A glutamate stands on a helix of 7,8-dihydroneopterin aldolase from Ligilactobacillus, offering a negative charge between a proline and a nearby methionine. This helix, two neighbouring strands and a largely greasy loop form the site for a 92-residue minibinder. All structures and effects on binding described here come from computer prediction, with no laboratory test behind them.

The target sequence is: MYQIELKKMKFHSHIGVHPEEKMVGQDLEIDLRVQLNIAPNLQDKLSDYISYAKFYSIIRDIVATSRDDLIETVAKKITTSIKNKYPKQIAWVEVCVKKKTLPIDGIMESANVILKE

The starting binder is: GEGELAELRRQLKKLIGRYARVLKEPMNELRREPGVDPDEVNRLDKGFDDLLKQVDKAKNRREARRLMDAARMSTRRIIKLLKEMEERRRNQ

A model of the two together, with the target as the first chain:
Amino acid sequence: MYQIELKKMKFHSHIGVHPEEKMVGQDLEIDLRVQLNIAPNLQDKLSDYISYAKFYSIIRDIVATSRDDLIETVAKKITTSIKNKYPKQIAWVEVCVKKKTLPIDGIMESANVILKE
Amino acid sequence: GEGELAELRRQLKKLIGRYARVLKEPMNELRREPGVDPDEVNRLDKGFDDLLKQVDKAKNRREARRLMDAARMSTRRIIKLLKEMEERRRNQ
Repeated sequence: MYQIELKKMKFHSHIGVHPEEKMVGQDLEIDLRVQLNIAPNLQDKLSDYISYAKFYSIIRDIVATSRDDLIETVAKKITTSIKNKYPKQIAWVEVCVKKKTLPIDGIMESANVILKE
Repeated sequence: GEGELAELRRQLKKLIGRYARVLKEPMNELRREPGVDPDEVNRLDKGFDDLLKQVDKAKNRREARRLMDAARMSTRRIIKLLKEMEERRRNQ
């Protein structure tokens, strides 16, 4: 059994409750970790692989089209879509959606949602 | 500290700059709209340039917050004008 991990994926998103977040957008950073039920094989065949590029594409498309208010909703969409794509091969998906804050808005670097399903 | 303020100025300049760039064509469209006051749009447009100049001079977090709040308020006004324009077109 093995894991696939995509770290520090950067996107421009229009997620948020405020009008300027929806119109202008903001930077979003996503980490993904996927636990597989299958072992790597020695056949070295692309057709047998669960491609990490597919995970990136699913996340990219969700972020690009989302106008959700909450990053929790985006996290749920990501885990749901990835599990639905490979329902037999995936044991669990963990996603961390990071909304970076400006120091002027608070004393924290970012607000993160971590969802594991 | 001084490093934190410099980083804050850099991040703020990037964000306000993004607002100005993304909103440039929407503001041009508003200037062409018959029911919109073009002088208001020009003041909003110039306001982003003025805010960017002020970011370089921000002395503390409180001043930086004021500049960002002003950018947010100007952006919200532009969005309101765009929604009113869209509503007028939809009702014609």

The binder's first helix lies along the target's His12, Val24, Asp27 and Leu102. Its third runs from the target's Ile104 to that glutamate, Glu20. Each round makes replacements in the working design, the best one so far, and is compared with it.

## Round 1: L8V, A64H, R65H, R76H

Together, L8V, A64H, R65H and R76H are expected to reduce affinity. The variant has no reliable predicted pose. The binder's Leu8 and Arg65 originally lie against the target's Ile104, which Ala64 grazes, while Arg76 forms a salt bridge with Glu20. Histidine is shorter than arginine and usually neutral, so it may preserve neither arginine's role.

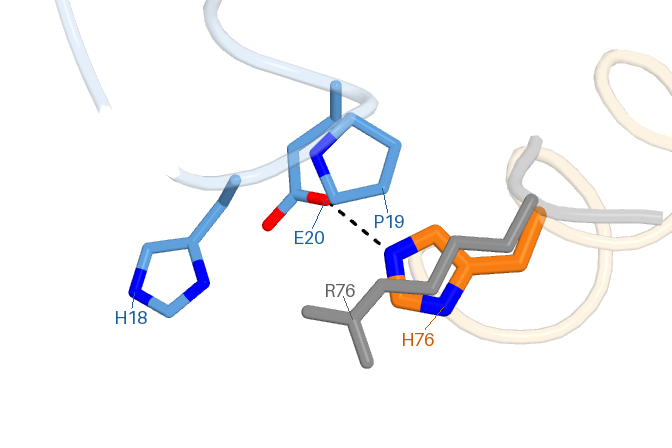
R76H beside the target's His18, Pro19 and Glu20, with the old side chain gray, the new one orange and target residues blue. Each close-up shows one of several predicted models, with close polar atoms joined by dashes; the text counts only contacts that most of the models share.

## Round 2: L15Y, L23Y, R61M

With L15Y, L23Y and R61M, the binder is predicted to bind much more weakly, and its placement is uncertain. The original side chains rest on the target's Leu102, Met23 and Ile104, respectively. The bulky tyrosine rings may crowd spaces that fit leucine, though no single replacement can be blamed.

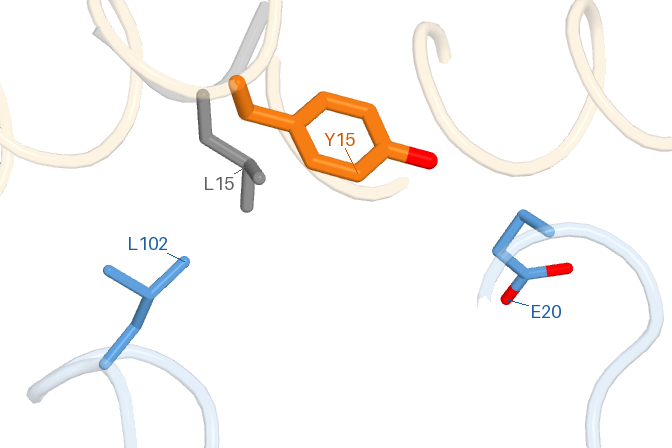
L15Y, laid onto the earlier design's pose, near the target's Glu20 and Leu102.

## Round 3: Q11E, L23N, R76M

The combination of Q11E, L23N and R76M is predicted to be damaging. No dependable pose emerges, but the chemistry suggests several costs. The binder puts a charge where Gln11 meets the target's Leu102, a polar amide where Leu23 meets Met23, and a neutral chain where Arg76 pairs with Glu20.

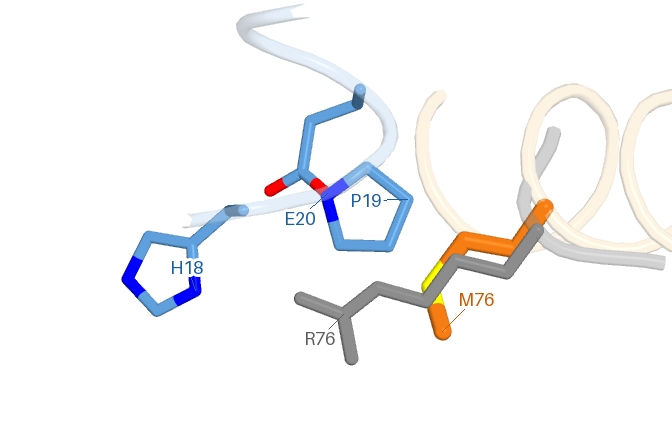
R76M with the target's His18, Pro19 and Glu20.

## Round 4: L8K, L23P, R72K

L8K, L23P and R72K are expected to reduce affinity sharply, leaving the binding position unresolved. Lysine brings a charge to the binder's greasy contact with the target's Pro103 and Ile104, and proline may kink the first helix. R72K looks milder, since it keeps the charge that pairs with the target's Asp105.

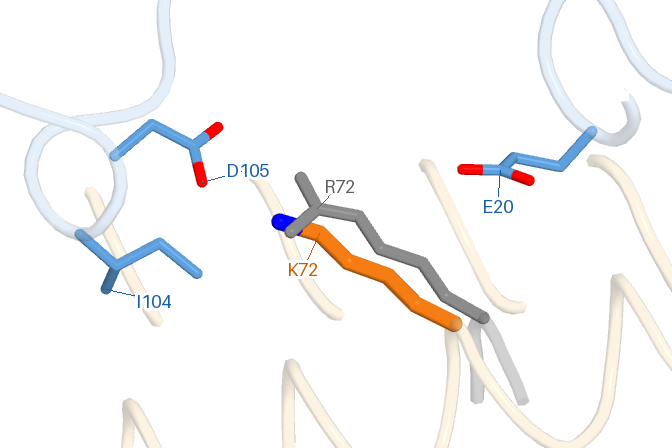
R72K, overlaid on the earlier pose, with the target's Glu20, Ile104 and Asp105.

## Round 5: L8I, L23V, R72Q, R76M

A binder carrying L8I, L23V, R72Q and R76M is predicted to bind more weakly. Its Ile8 and Val23 keep the leucines' target partners, but Gln72 and Met76 only brush Glu20, and the arginines' salt bridges to Asp105 and Glu20 disappear. The binder's Arg65 picks up Asp105 while losing its hydrogen bond to the Ile104 backbone. The lost charge pairs are a plausible cost.

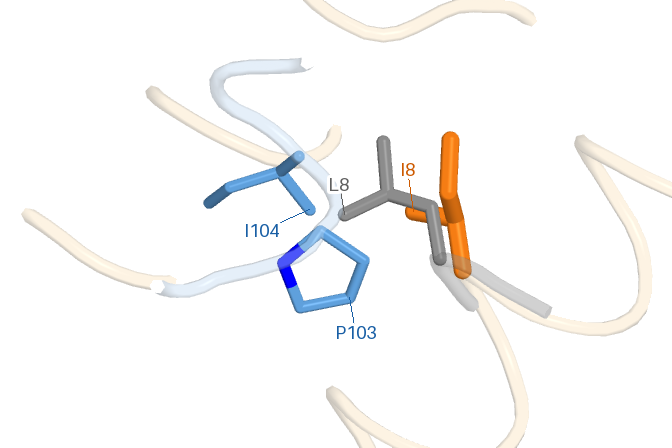
L8I next to the target's Pro103 and Ile104.

## Round 6: R18L, P26I, R65M, M68I

Combining R18L, P26I, R65M and M68I is predicted to be very damaging, and the complex cannot be modelled with confidence. Leucine cannot reproduce the salt bridge from the binder's Arg18 to the target's Asp27, nor methionine the hydrogen bond from Arg65 to the Ile104 backbone. The isoleucines also alter positions that touch the target's Met23, Leu102 and Ile104.

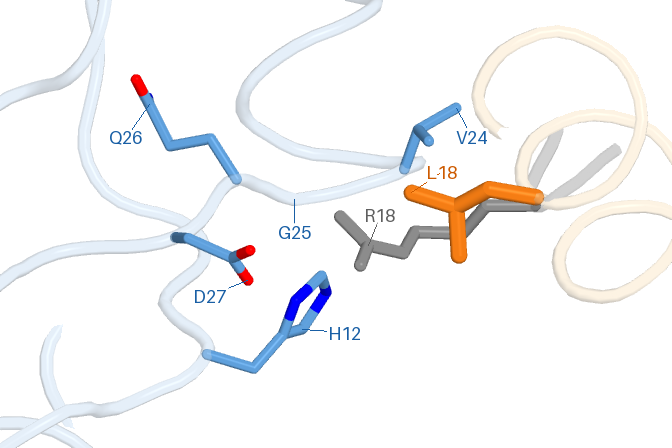
R18L among the target's His12, Val24, Gly25, Gln26 and Asp27.

## Round 7: R18Y

On its own, R18Y is expected to reduce affinity greatly. The binder's Arg18 lies across the target's His12 and Val24 and pairs its charged tip with Asp27. Tyrosine offers packing surface but no positive charge, and the variant finds no convincing pose. Arginine's combination of reach and charge probably matters here.

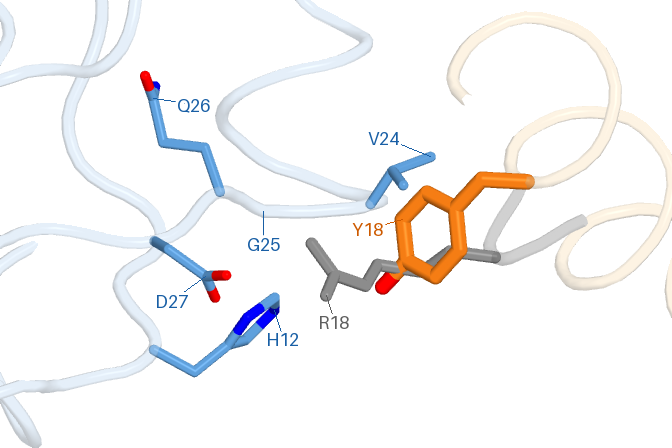
R18Y facing the target's His12, Val24 and Asp27.

## Round 8: L23S, R72L, R76Y

The set L23S, R72L and R76Y is predicted to bind more weakly. Without a trustworthy pose, only the old contacts offer clues. Serine gives the target's Met23 little to rest on, and the binder gives up the charges that pair with Asp105 and Glu20.

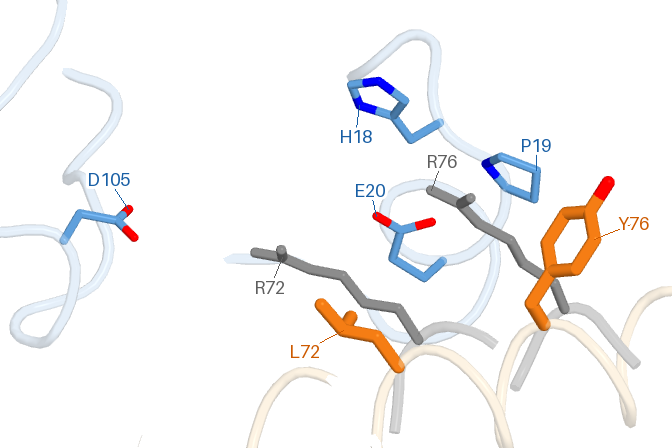
R76Y and R72L near the target's His18, Pro19, Glu20 and Asp105.

## Round 9: L12Y, R18K, L23V

L12Y, R18K and L23V together are predicted to be damaging, with no clear docking position. Lysine retains a charge for the target's Asp27 but lacks arginine's broad, flat tip. The binder also gains a large ring where Leu12 skims the target's Ile104, and a shorter side chain beside Met23, so the cause stays open.

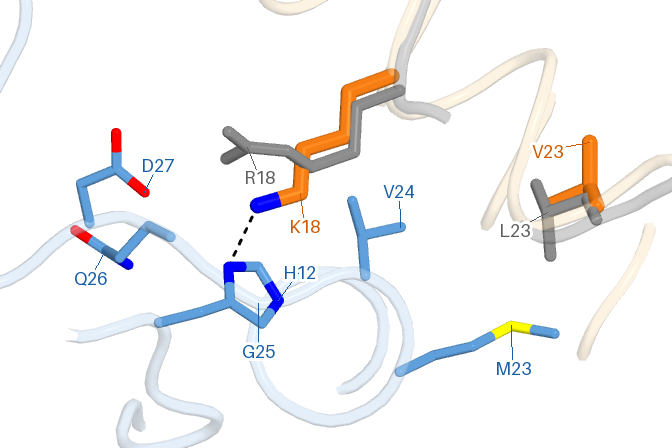
R18K and L23V with the target's His12, Met23, Val24 and Asp27.

## Round 10: L15Q

The single replacement L15Q is expected to enhance affinity. Where leucine packs against the target's Leu102, glutamine donates a hydrogen bond to the Gly25 backbone and lies against Gln26. The binder's Arg76 also settles against Glu20, and its Leu82 reaches Met23. An amide probably suits this spot because it can satisfy an available backbone group. This variant becomes the working design.

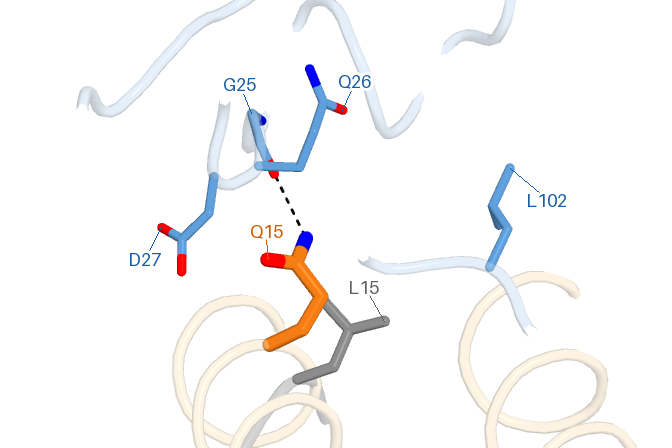
L15Q between the target's Gly25, Gln26, Asp27 and Leu102.

## Round 11: Q11I, R61Q, D69L

Adding Q11I, R61Q and D69L is predicted to be advantageous. The binder's Ile11 packs against the target's Lys100, which glutamine now only grazes. Gln61 lies on Ile107 and hydrogen-bonds to the Met108 backbone, replacing arginine's faint touches on Pro103 and Gly106. Leu69 covers Pro103, where aspartate has no lasting contact.

The binder's Leu12 and Gln15 also reach the target's Thr101, and its Arg62 pairs with Asp105. Fuller coverage of the loop may explain the gain, and all three replacements are carried forward.

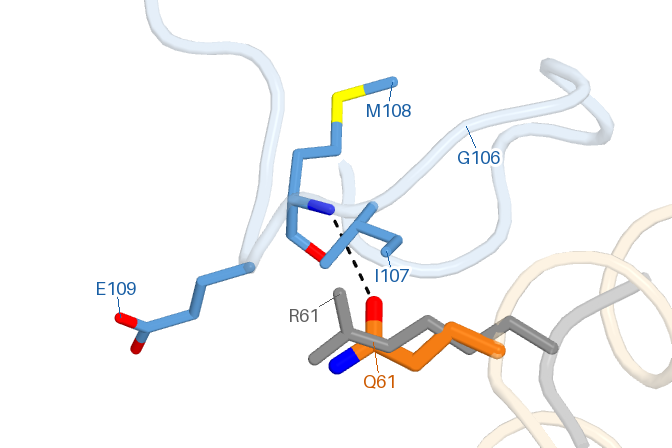
R61Q alongside the target's Gly106, Ile107, Met108 and Glu109.

## Round 12: R72M

R72M is predicted to be tolerated, with affinity about unchanged. By now the binder's Arg72 forms salt bridges with the target's Glu20 and Glu21 and packs on Pro103. Methionine keeps only Pro103, and the binder's Met68 loses touch with that proline. The contacts do not explain why this costs so little. The working design keeps arginine.

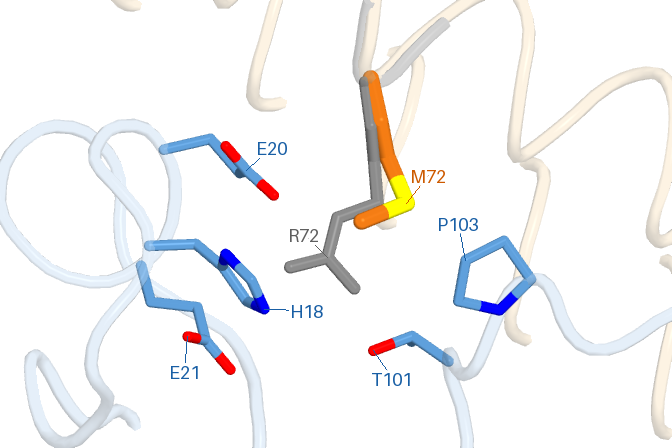
R72M with the target's Glu20, Glu21 and Pro103.

## Round 13: R76Y

With R76Y alone, the binder is predicted to bind far more weakly. Its Arg76 hydrogen-bonds to the target's His18, forms a salt bridge with Glu20 and packs against both. Tyrosine trades all this for contact with Pro19. Elsewhere, the links from the binder's Gln61 to Met108, Arg65 to Pro103 and Arg72 to Glu21 vanish, suggesting that Arg76 steadies the whole third helix against the target.

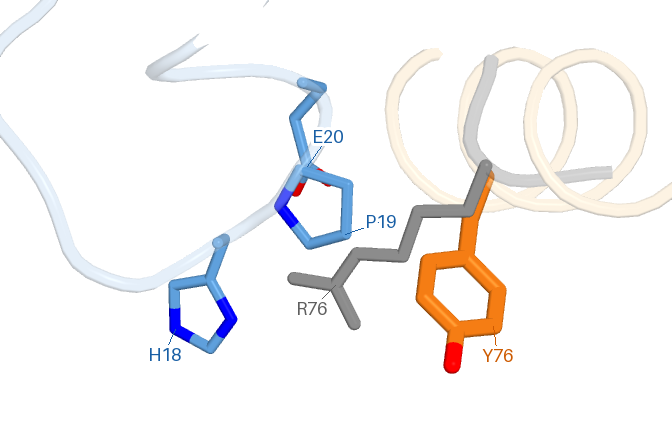
R76Y beside the target's His18, Pro19 and Glu20.

## Round 14: D45E, R65Q, M68H, A71S

D45E, R65Q, M68H and A71S are jointly expected to enhance affinity. The binder's Gln65 keeps arginine's hydrogen bond to the target's Leu102 backbone, swaps the one to Met108 for one to Ile104, and packs on Ile107 instead of Pro103 and Ile104. At binder position 68, packing moves from Pro103 to Thr101 and Leu102. Positions 45 and 71 have no persistent target contact before or after.

The binder's Leu69 extends over Ile104 and Asp105 and its Leu23 reaches Val24, while Leu12, Gln61 and Arg62 lose some contacts. The loop may simply fit better overall, but credit cannot be divided. All four enter the working design.

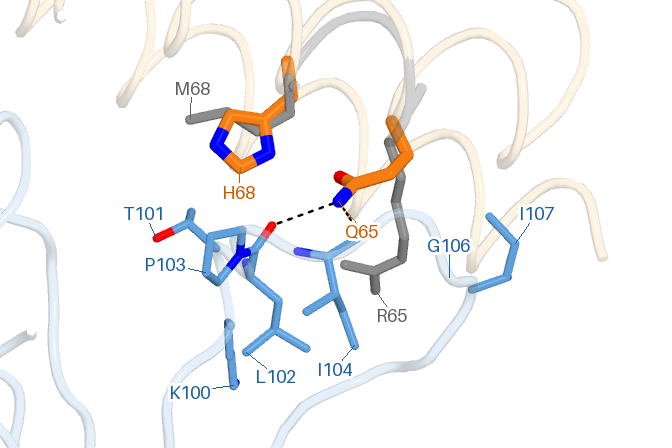
R65Q and M68H along the target's Thr101, Leu102, Pro103, Ile104 and Ile107.

## Round 15: Y19I, L23E, Q65E

The trio Y19I, L23E and Q65E is predicted to be severely damaging, and no credible pose remains. The binder loses the ring that lies on the target's Glu20 and Val24, and puts a charge against greasy Met23 and Val24. Its Glu65 resembles glutamine in shape but cannot donate hydrogen bonds to the loop's backbone oxygens.

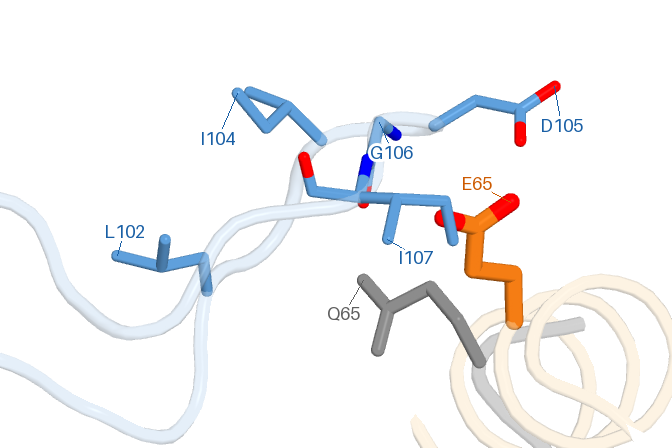
Q65E, placed on the earlier pose, near the target's Leu102, Ile104, Asp105 and Ile107.

## Round 16: Q15K, R18N, L69K, L82I

Q15K, R18N, L69K and L82I are expected to reduce affinity substantially. The pose shifts, and the binder's Lys15 rests on the target's Leu102 without glutamine's hydrogen bond to Gly25. Asn18 loses the Asp27 salt bridge and only skims His12 and Val24. Lys69 leaves the loop, and Ile82 hardly reaches Met23. With both helices losing contacts, the damage probably has several sources.

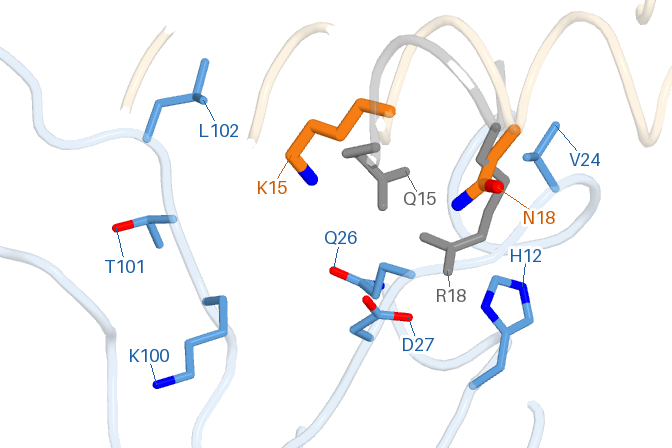
Q15K and R18N with the target's His12, Val24, Gln26, Asp27 and Leu102.

## Round 17: Q61I

The Q61I variant is predicted to bind much more weakly. Isoleucine still packs on the target's Ile107, as glutamine does, but the binder's Gln65 loses its backbone hydrogen bonds to Leu102 and Ile104, and its Leu23 slips off Val24. The branched side chain may disturb how the neighbouring helix turn meets the loop.

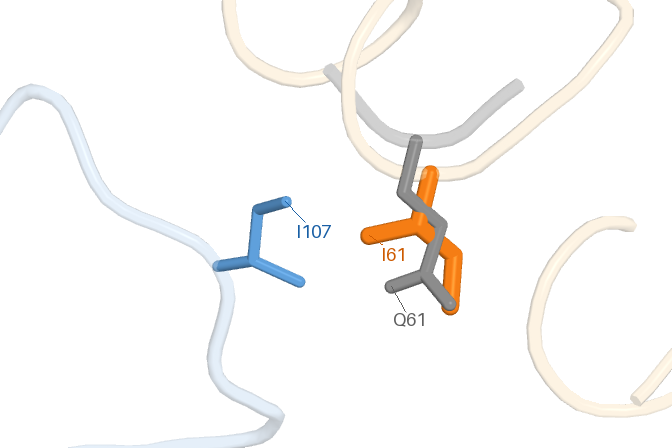
Q61I against the target's Ile107.

## What this target wants

The best design overall comes from round 14 and carries Q11I, L15Q, D45E, R61Q, R65Q, M68H, D69L and A71S. It is predicted to bind far more tightly than the start, with a confidently modelled interface.

Its sequence is: GEGELAELRRILKKQIGRYARVLKEPMNELRREPGVDPDEVNRLEKGFDDLLKQVDKAKNQREAQRLHLASRMSTRRIIKLLKEMEERRRNQ

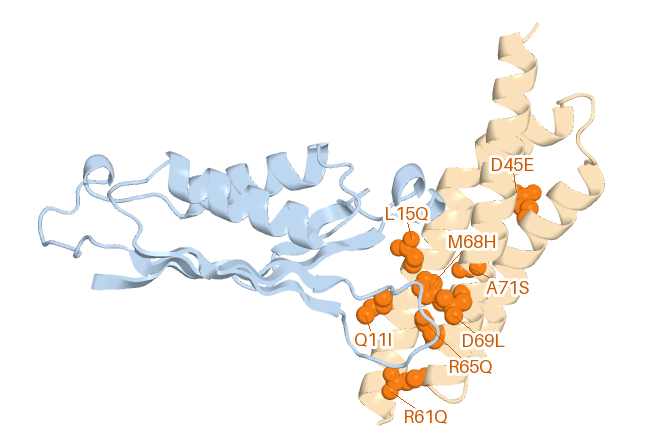
The final complex, with the target pale blue, the binder pale orange and side chains that differ from the start as orange spheres.

The predictions favor arginine at binder positions 18 and 76, the first spanning the target's His12, Val24 and Asp27, the second engaging His18 and Glu20. Tyrosine alone at either position is predicted to be very costly. Salt bridges are not equally valuable, however, since position 72 tolerates methionine.

They also favor glutamine near the target's backbone, most clearly at binder position 15 beside Gly25. Gln65, which bonds to the Leu102 and Ile104 backbone, arrives in a successful group, and at position 61 glutamine does much better than isoleucine despite a greasy partner.

Packing completes the modelled interface. The binder's Ile11, His68 and Leu69 cover the loop from Lys100 to Asp105, while Tyr19, Val22, Leu23, Ile79 and Leu82 cover the target helix around Met23 and Val24. The predictions favor keeping these positions uncharged and well fitted, and avoiding polar residues, proline or a bulky ring at position 23, although that evidence comes only from combined replacements.